Scientist: This site asks a binder to do two different jobs. One face of the target is a helix lined with acid: Asp84, Glu87, Asp91 and Glu95. Beside it runs a strand, Leu73 to Ile76, that offers greasy side chains and open backbone. So a binder needs positive charge in one place and a snug, strand-like loop in the other. The target is a DUF4325 domain-containing protein from Leptospira, and the binder is a nanobody, numbered here straight along its chain.

Target sequence: MTFKIFDHIGKSGLDSDKAVRFINEVVVPNSITSEEKIVLDFFGIHNVNSSFVNALFLNLFVKFGSEIVSNRLKVINCRSNIADIVEAGIDYSFERSKELIAT

Starting nanobody: QVQLVESGGGLVQAGGSLRLSCAASGFTGRIARMAWYRQAPGKEREWVAAIRTRGGTTRYADSVKGRFTISRDNAKNTVYLQMNSLKPEDTAVYYCNVREIDGSDILTPYWGQGTQVTVSA

Predicted starting complex, target first:
């Protein structure tokens, strides 16, 4: 299932509260009962900050667990200027989710 | 075809050292980061260390900070894990993990077959 971030966030991913609402209100309800890939489409996103990206992926991983990293998550249409920030956010959020679940 | 080849595992006494290697080949995109994970019997696989290819930033799990060092050889697409002051609780299968970015897509990472590390008391 493909989720177009632009439709919910607009061109700039700068607000972590919007990231949390997008995951909890759009992605989780439409994906929690499915085994399909979760595809996050960054088309039209011109910039992001680490706060937004970490909030986006941390909430996703906490809701779905470690399987989301290995089996279901795909990110498409990242502009070259944000791709490394987004990928780093995926890795950071996976590491943090394991720490939060363990406690 | 993508290949990850781990080596350097073995049996070592507590307090000893080992150096793991992982050679990556067959990628069509760019490697964004390389990492080590480990899995002890009856436990979930856990992250150990990671290094980013751009900037060379390293990160470590709290349980290994100060004892383990991750590094890479840019020319060879090879990541290393230097493990010092080894403890019996470090006994596990150690897995190489590599994520590539292919064009505008961030892909599901690749896993190696693992190398056994056994630390005797």
């Amino acid at each position: 299932m493909t989720f177009k971030i632009f439709d919910h966030i607009g061109k700039s991913g700068l607000d972590s509260d919007k990231a949390v609402r997008f995951i909890n209100e759009v992605v989780v309800p439409n994906s929690i009962t499915s085994e399909e890939k979760i595809v996050l489409d960054f088309f039209g996103i011109h910039n992001v900050n680490s706060s937004f990206v970490n909030a986006l992926f941390l909430n996703l991983f906490v809701k779905f667990g470690s399987e989301i990293v290995s089996n279901r998550l795909k990110v498409i249409n990242c502009r070259s200027n944000i791709a490394d920030i987004v990928e780093a956010g995926i890795d950071y959020s996976f590491e943090r989710s394991k720490e939060l679940i363990a406690t | 075809q993508v290949q990850l080849v781990e080596s350097g595992g073995g049996l070592v006494q507590a307090g000893g050292s080992l150096r793991l290697s992982c050679a990556a080949s067959g990628f069509t995109g760019r490697i964004a980061r390389m990492a080590w994970y480990r899995q002890a019997p009856g436990k979930e696989r856990e992250w150990v260390a990671a290094i980013r290819t751009r900037g060379g930033t390293t990160r470590y799990a709290d349980s290994v900070k100060g004892r383990f060092t991750i590094s890479r050889d840019n020319a060879k697409n090879t990541v290393y894990l230097q493990m010092n002051s080894l403890k019996p609780e470090d006994t596990a299968v150690y897995y190489c993990n590599v994520r590539e970015i292919d064009g505008s897509d961030i892909l599901t990472p690749y896993w190696g077959q693992g190398t056994q590390v056994t630390v005797s008391a």

Colleague: The starting nanobody already splits the work that way. Its Arg30, Arg33, Arg52, Arg54, Arg59 and Arg99 face the acidic helix, while Ser104 to Ile106 in CDR3 run along the strand and the loop after it. Both the structures and the outcomes we discuss are computer predictions judged at the interface, not measurements, so whether any of these designs really binds is unknown.

Scientist: Start with CDR3, then. The first step is the edit D105G. Asp105 lies against the target's Ile76. What happens without its side chain?

Colleague: The variant is predicted to bind far worse than the parent sequence, so Asp105 stays. The model gives no reliable placement for Gly105, so its new contacts can't be read. Glycine has no side chain to rest on Ile76 and makes the loop more flexible, which may be the cause.

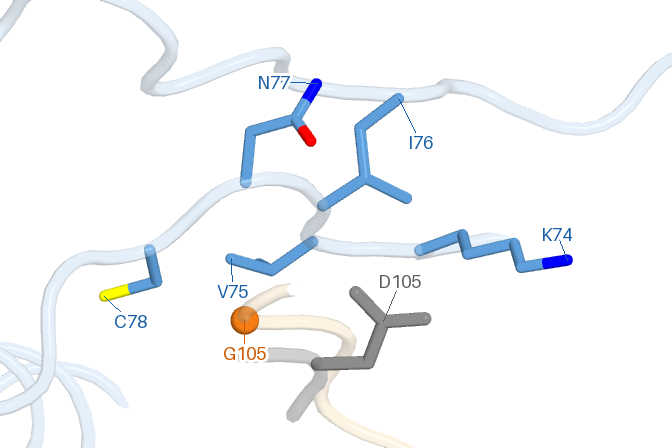
D105G in close-up, with the old side chain gray, the new residue orange and the target's Lys74, Val75, Ile76, Asn77 and Cys78 blue. In every panel, a dashed line is a polar contact in that particular model; the description keeps to bonds found in a majority of the models.

Scientist: The next step keeps the acid but lengthens it: D105E, at the same spot against Ile76.

Colleague: This one is predicted to bind better, and Glu105 joins the parent sequence. It still rests on Ile76. Nearby, Ile106 gains contact with the target's Cys78, while Arg59 loses its packing on Tyr92. The likely benefit is the extra length, which keeps the negative charge and adds reach, though the contacts at 105 itself hardly change.

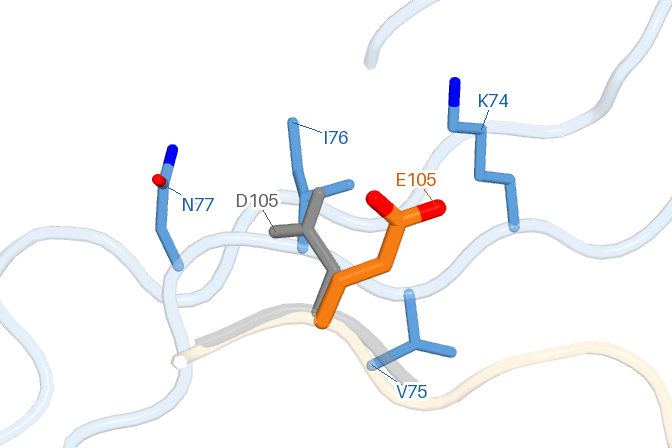
D105E in close-up, with the target's Lys74, Val75, Ile76 and Asn77.

Scientist: Now two edits together, I106Q and T108I. Ile106 pairs backbone to backbone with the target's Val75 and packs on Val75, Cys78, Val86, Glu87 and Ile90. Thr108 has only marginal contact with Ser70 and Leu73.

Colleague: The pair is predicted to bind far worse, and neither edit is kept. Neither new residue is placed with confidence. Putting polar glutamine into a greasy pocket is a plausible cause, but the edits came together, so the blame can't be divided.

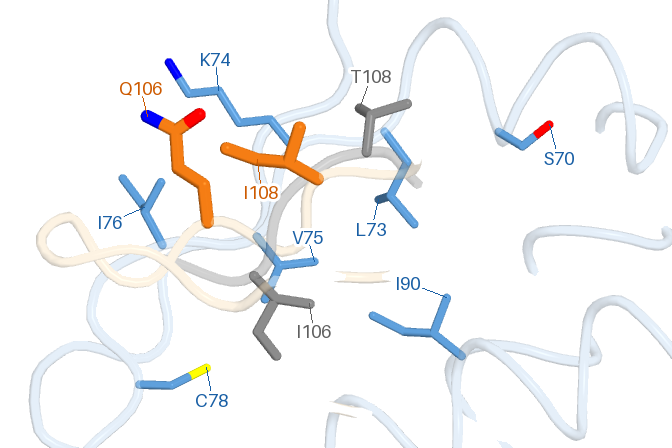
I106Q and T108I, laid onto the earlier design's pose, with the target's Ser70, Leu73, Lys74, Val75, Ile76, Cys78 and Ile90.

Scientist: Next is S104A. Ser104 hydrogen-bonds through its backbone to the backbone of the target's Asn77 and Cys78, and packs on both. Does its hydroxyl matter?

Colleague: The variant is predicted to bind worse, so serine stays. Yet Ala104 keeps the same backbone hydrogen bonds and the same packing. The listed contacts don't explain the drop.

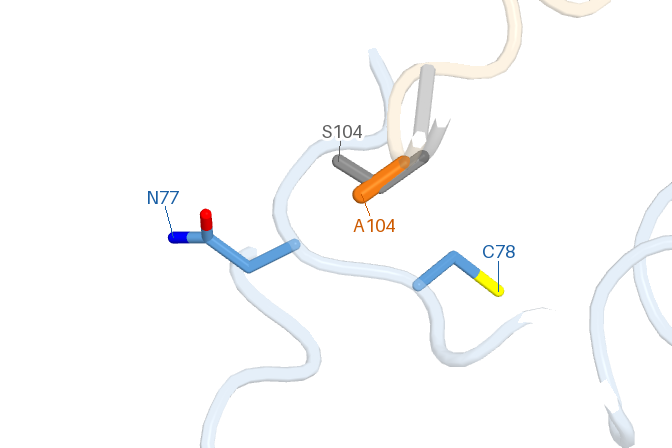
S104A in close-up, with the target's Asn77 and Cys78.

Scientist: The following step repeats S104A but adds T108P. Thr108 still has only that marginal contact with Ser70 and Leu73.

Colleague: Together they are predicted to bind better, and both enter the parent sequence. Ala104 keeps its backbone hydrogen bonds, though it now packs only on Asn77. Pro108 packs on the target's Lys74, and so does Glu105. Arg45 gains a salt bridge with Glu67, while Ile106 lets go of Cys78. Since S104A alone looked worse, the gain seems to need T108P, perhaps because proline stiffens the loop. T108P was never tried alone, so its own share is unknown.

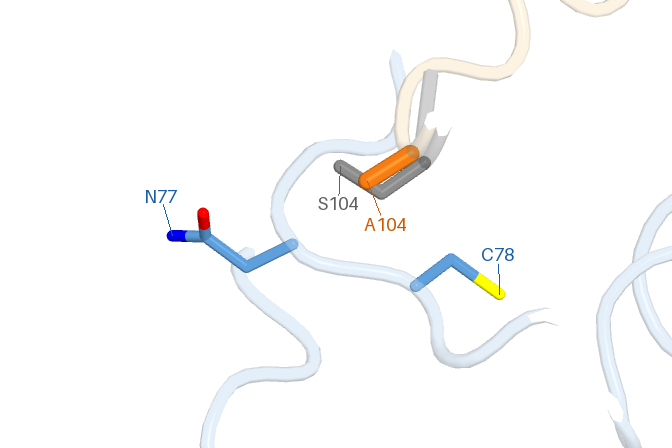
S104A in close-up, from the design that also carries T108P, with the target's Asn77 and Cys78.

Scientist: Over to the acidic helix, with R33Y. In CDR1, Arg33 packs on the target's Asp91 and forms salt bridges with Asp91 and Glu95. Tyrosine would give up that charge.

Colleague: Even so, it is predicted to bind better, and Tyr33 is carried forward. It packs on both Asp91 and Glu95 and hydrogen-bonds to Glu95. Pro109 gains contact with Asn71, while Arg99 loses Glu87. With other arginines close by, a broad aromatic ring that can also hydrogen-bond may serve better here than one more charge.

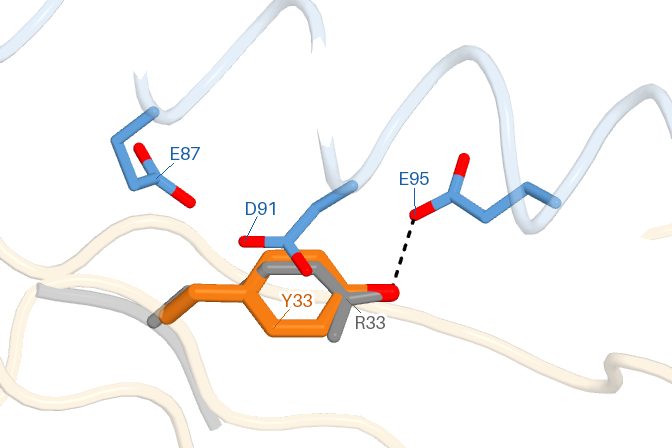
R33Y in close-up, with the target's Glu87, Asp91 and Glu95.

Scientist: Is another CDR1 arginine just as replaceable? The edit is R30G, and Arg30 forms a salt bridge with the target's Asp84.

Colleague: The variant is predicted to bind far worse, so Arg30 remains. Gly30 makes no steady contact with the target. Ile101 also loses Ala83 and Pro109 loses Asn71, though Arg99 regains Glu87. The simplest reading is that Asp84 loses a charged partner that glycine can't replace.

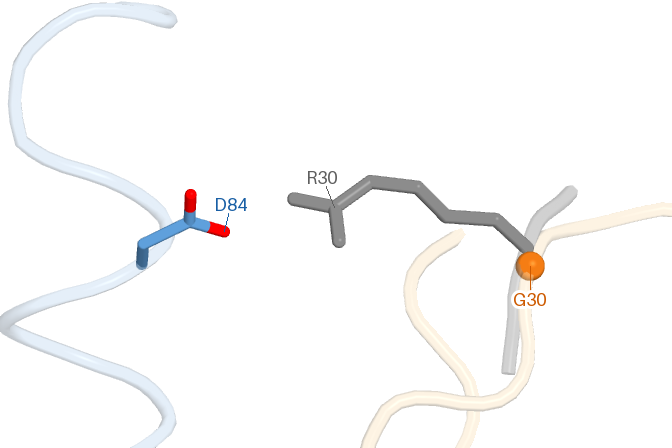
R30G in close-up, with the target's Asp84.

Scientist: Then R99W, in CDR3. Arg99 packs on the target's Asp91 and forms a salt bridge with it. Would a large aromatic suit this spot, as it does at 33?

Colleague: No, this is predicted to bind far worse, and the arginine is kept. Trp99 has no dependable position in the model. Tryptophan is bulky and carries no positive charge to answer Asp91, which probably hurts.

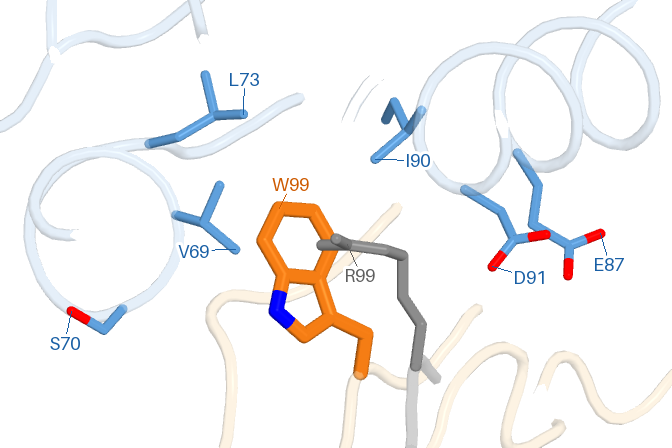
R99W in close-up, with the target's Val69, Ser70, Leu73, Glu87, Ile90 and Asp91.

Scientist: The next step moves charge around with two edits, A32R and R59Y. Ala32 packs on the target's Glu87. Arg59 packs on Tyr92 and forms a salt bridge with Glu95.

Colleague: The double variant is predicted to bind far worse, and the parent sequence keeps both residues. Neither replacement is placed confidently. Losing the charge that faces Glu95 or crowding the small site at 32 could each be responsible, and this step can't separate them.

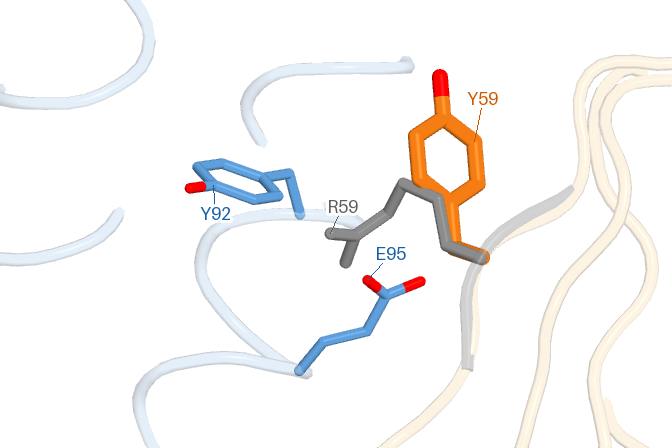
R59Y, laid onto the earlier design's pose, with the target's Tyr92 and Glu95.

Scientist: Consider P109L, at the end of CDR3. Pro109 packs on the target's Ser70 and Asn71.

Colleague: It is predicted to bind about equally well, so the parent sequence doesn't change. Leu109 stays on Ser70 and trades Asn71 for Phe94, while Pro108 picks up Asn71 and Arg99 touches Ile90. One greasy side chain replaces another, and the gains and losses may simply cancel.

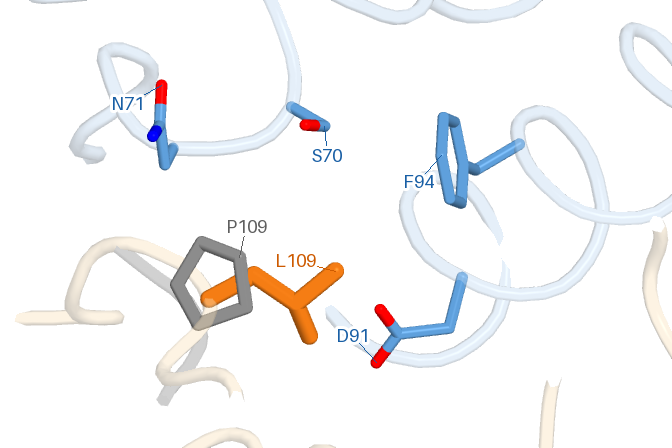
P109L in close-up, with the target's Ser70, Asn71, Asp91 and Phe94.

Scientist: Back to position 33 with Y33Q. Tyr33 packs on the target's Asp91 and Glu95 and hydrogen-bonds to Glu95. Glutamine can hydrogen-bond too.

Colleague: It can, but the variant is predicted to bind worse, and tyrosine stays. Gln33 keeps the hydrogen bond to Glu95 and the packing on Asp91, but no longer packs on Glu95. Pro109 also loses Ser70 and Asn71, while Arg99 gains Glu87. The missing aromatic surface is a reasonable explanation.

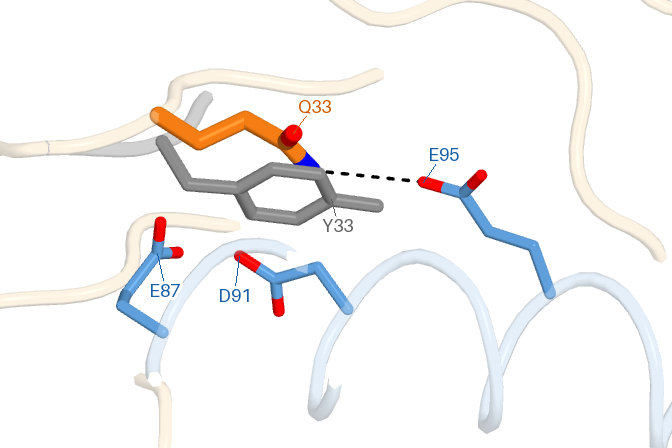
Y33Q in close-up, with the target's Glu87, Asp91 and Glu95.

Scientist: What about a small edit, A50T? Ala50 in CDR2 only just reaches the target's Glu95.

Colleague: Small as it is, it's predicted to bind far worse, so alanine is retained. Thr50 has no steady contact with the target. Tyr33 loses its hydrogen bond to Glu95 and Glu44 its salt bridge with Lys98. Arg52 gains a salt bridge with Asp91, and Arg99 moves from packing on Asp91 to packing and a salt bridge with Glu87. Threonine's extra bulk may push its neighbors out of place.

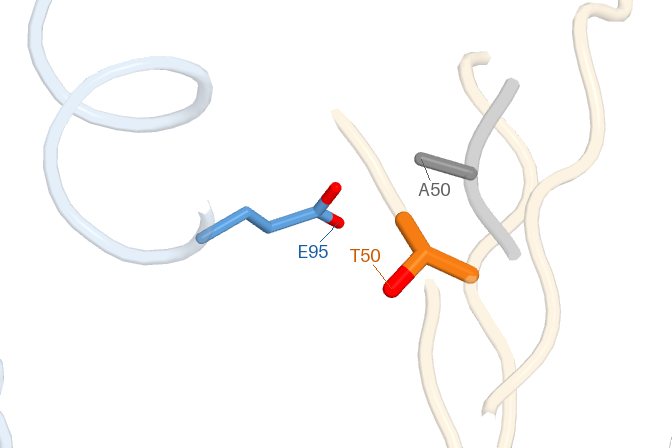
A50T in close-up, with the target's Glu95.

Scientist: The next step is just as subtle: I101V. Ile101 in CDR3 packs on the target's Ala83 and Glu87.

Colleague: It is predicted to bind far worse, and isoleucine stays. Val101 keeps Glu87 but loses Ala83. Arg30 swaps its salt bridge from Asp84 to Glu87, Ala32 loses Glu87 and Arg99 no longer packs on Asp91, even as Arg52 gains a salt bridge with Asp91 and Ile106 reaches Ile90. Valine is slightly shorter, so it may leave a gap by Ala83.

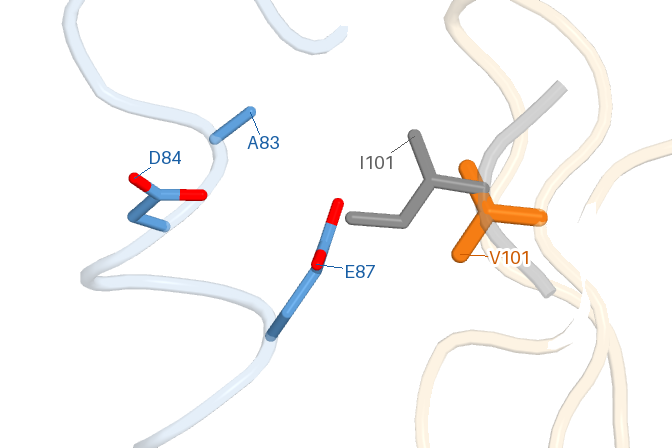
I101V in close-up, with the target's Ala83, Asp84 and Glu87.

Scientist: Try I106L, then, which stays greasy. Ile106 pairs with the backbone of the target's Val75 and packs on Val75, Val86 and Glu87.

Colleague: That too is predicted to bind far worse, so Ile106 is untouched. The model doesn't place Leu106 reliably. The two side chains are equally large and greasy, so the difference probably lies in shape: isoleucine branches nearer the backbone.

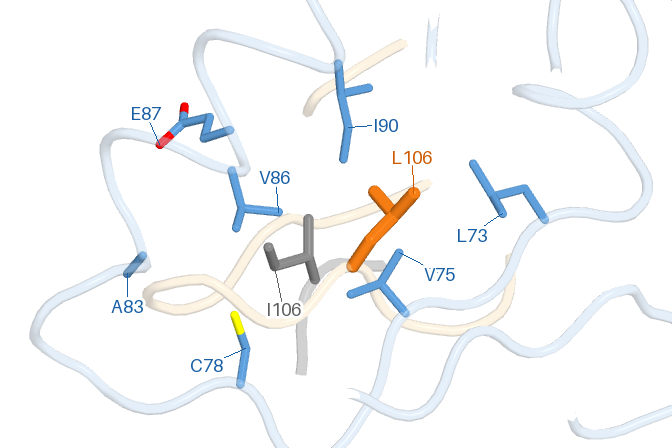
I106L in close-up, with the target's Leu73, Val75, Cys78, Ala83, Val86, Glu87 and Ile90.

Scientist: Now P108N, at the proline that arrived along with Ala104. Pro108 packs on the target's Lys74.

Colleague: This is predicted to bind far worse, and the proline is kept. Asn108 has no trustworthy placement. Asparagine lacks proline's stiffness, which may be what this end of the loop needs.

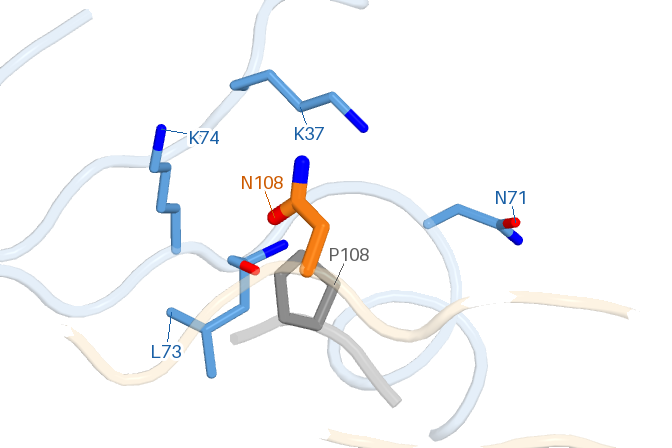
P108N in close-up, with the target's Lys37, Asn71, Leu73 and Lys74.

Scientist: And Y33K? It swaps Tyr33, with its packing on Asp91 and Glu95 and its hydrogen bond to Glu95, for a positive charge.

Colleague: The variant is predicted to bind far worse, so the parent sequence stands. Lys33 packs on Asp91 and forms a salt bridge with it, but both contacts with Glu95 are gone. Arg99 gains packing and a salt bridge with Glu87, and Pro109 loses Asn71. Charge alone doesn't seem to make up for the lost ring.

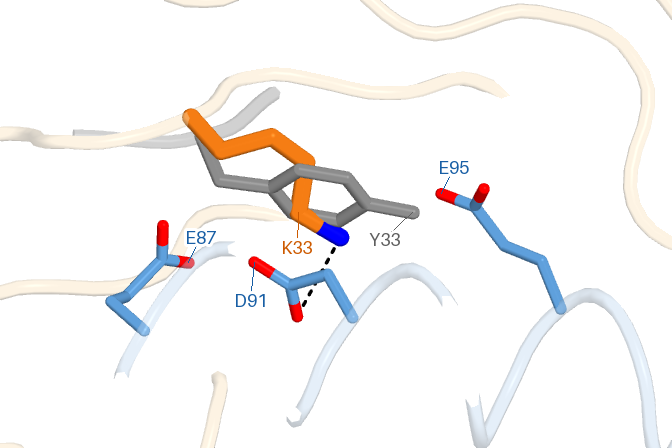
Y33K in close-up, with the target's Glu87, Asp91 and Glu95.

Scientist: Where does that leave the best design?

Colleague: It is the parent sequence as it now stands, with R33Y, S104A, D105E and T108P. It is predicted to bind far better than the starting nanobody.

Final nanobody: QVQLVESGGGLVQAGGSLRLSCAASGFTGRIAYMAWYRQAPGKEREWVAAIRTRGGTTRYADSVKGRFTISRDNAKNTVYLQMNSLKPEDTAVYYCNVREIDGAEILPPYWGQGTQVTVSA

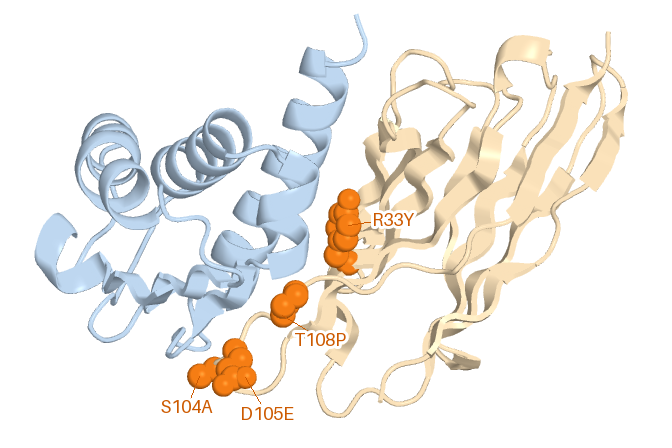
The whole final complex, with the target pale blue, the binder pale orange and the side chains that differ from the start shown as orange spheres.

Scientist: So what does this target want from a binder?

Colleague: Along the acidic helix, the predictions favor arginine at 30 for Asp84 and at 99 for Asp91. Arg59 faces Glu95 and looks worth keeping, but it was only changed together with Ala32. Arg52 and Arg54 also form salt bridges there, though neither was tested. Position 33 is different: tyrosine is favored over arginine, glutamine and lysine, so an aromatic that also hydrogen-bonds suits Asp91 and Glu95.

Along the strand, the predictions favor isoleucine at 106, and at 101 beside Ala83; even close greasy relatives look much worse. Position 105 wants a glutamate, with aspartate second and glycine poor. Proline at 108 is favored over asparagine, and alanine at 104 looks helpful only alongside that proline. Position 109 accepts proline or leucine.

What to avoid is losing the charge at 30 or 99, adding bulk at 50, or loosening the loop at 105.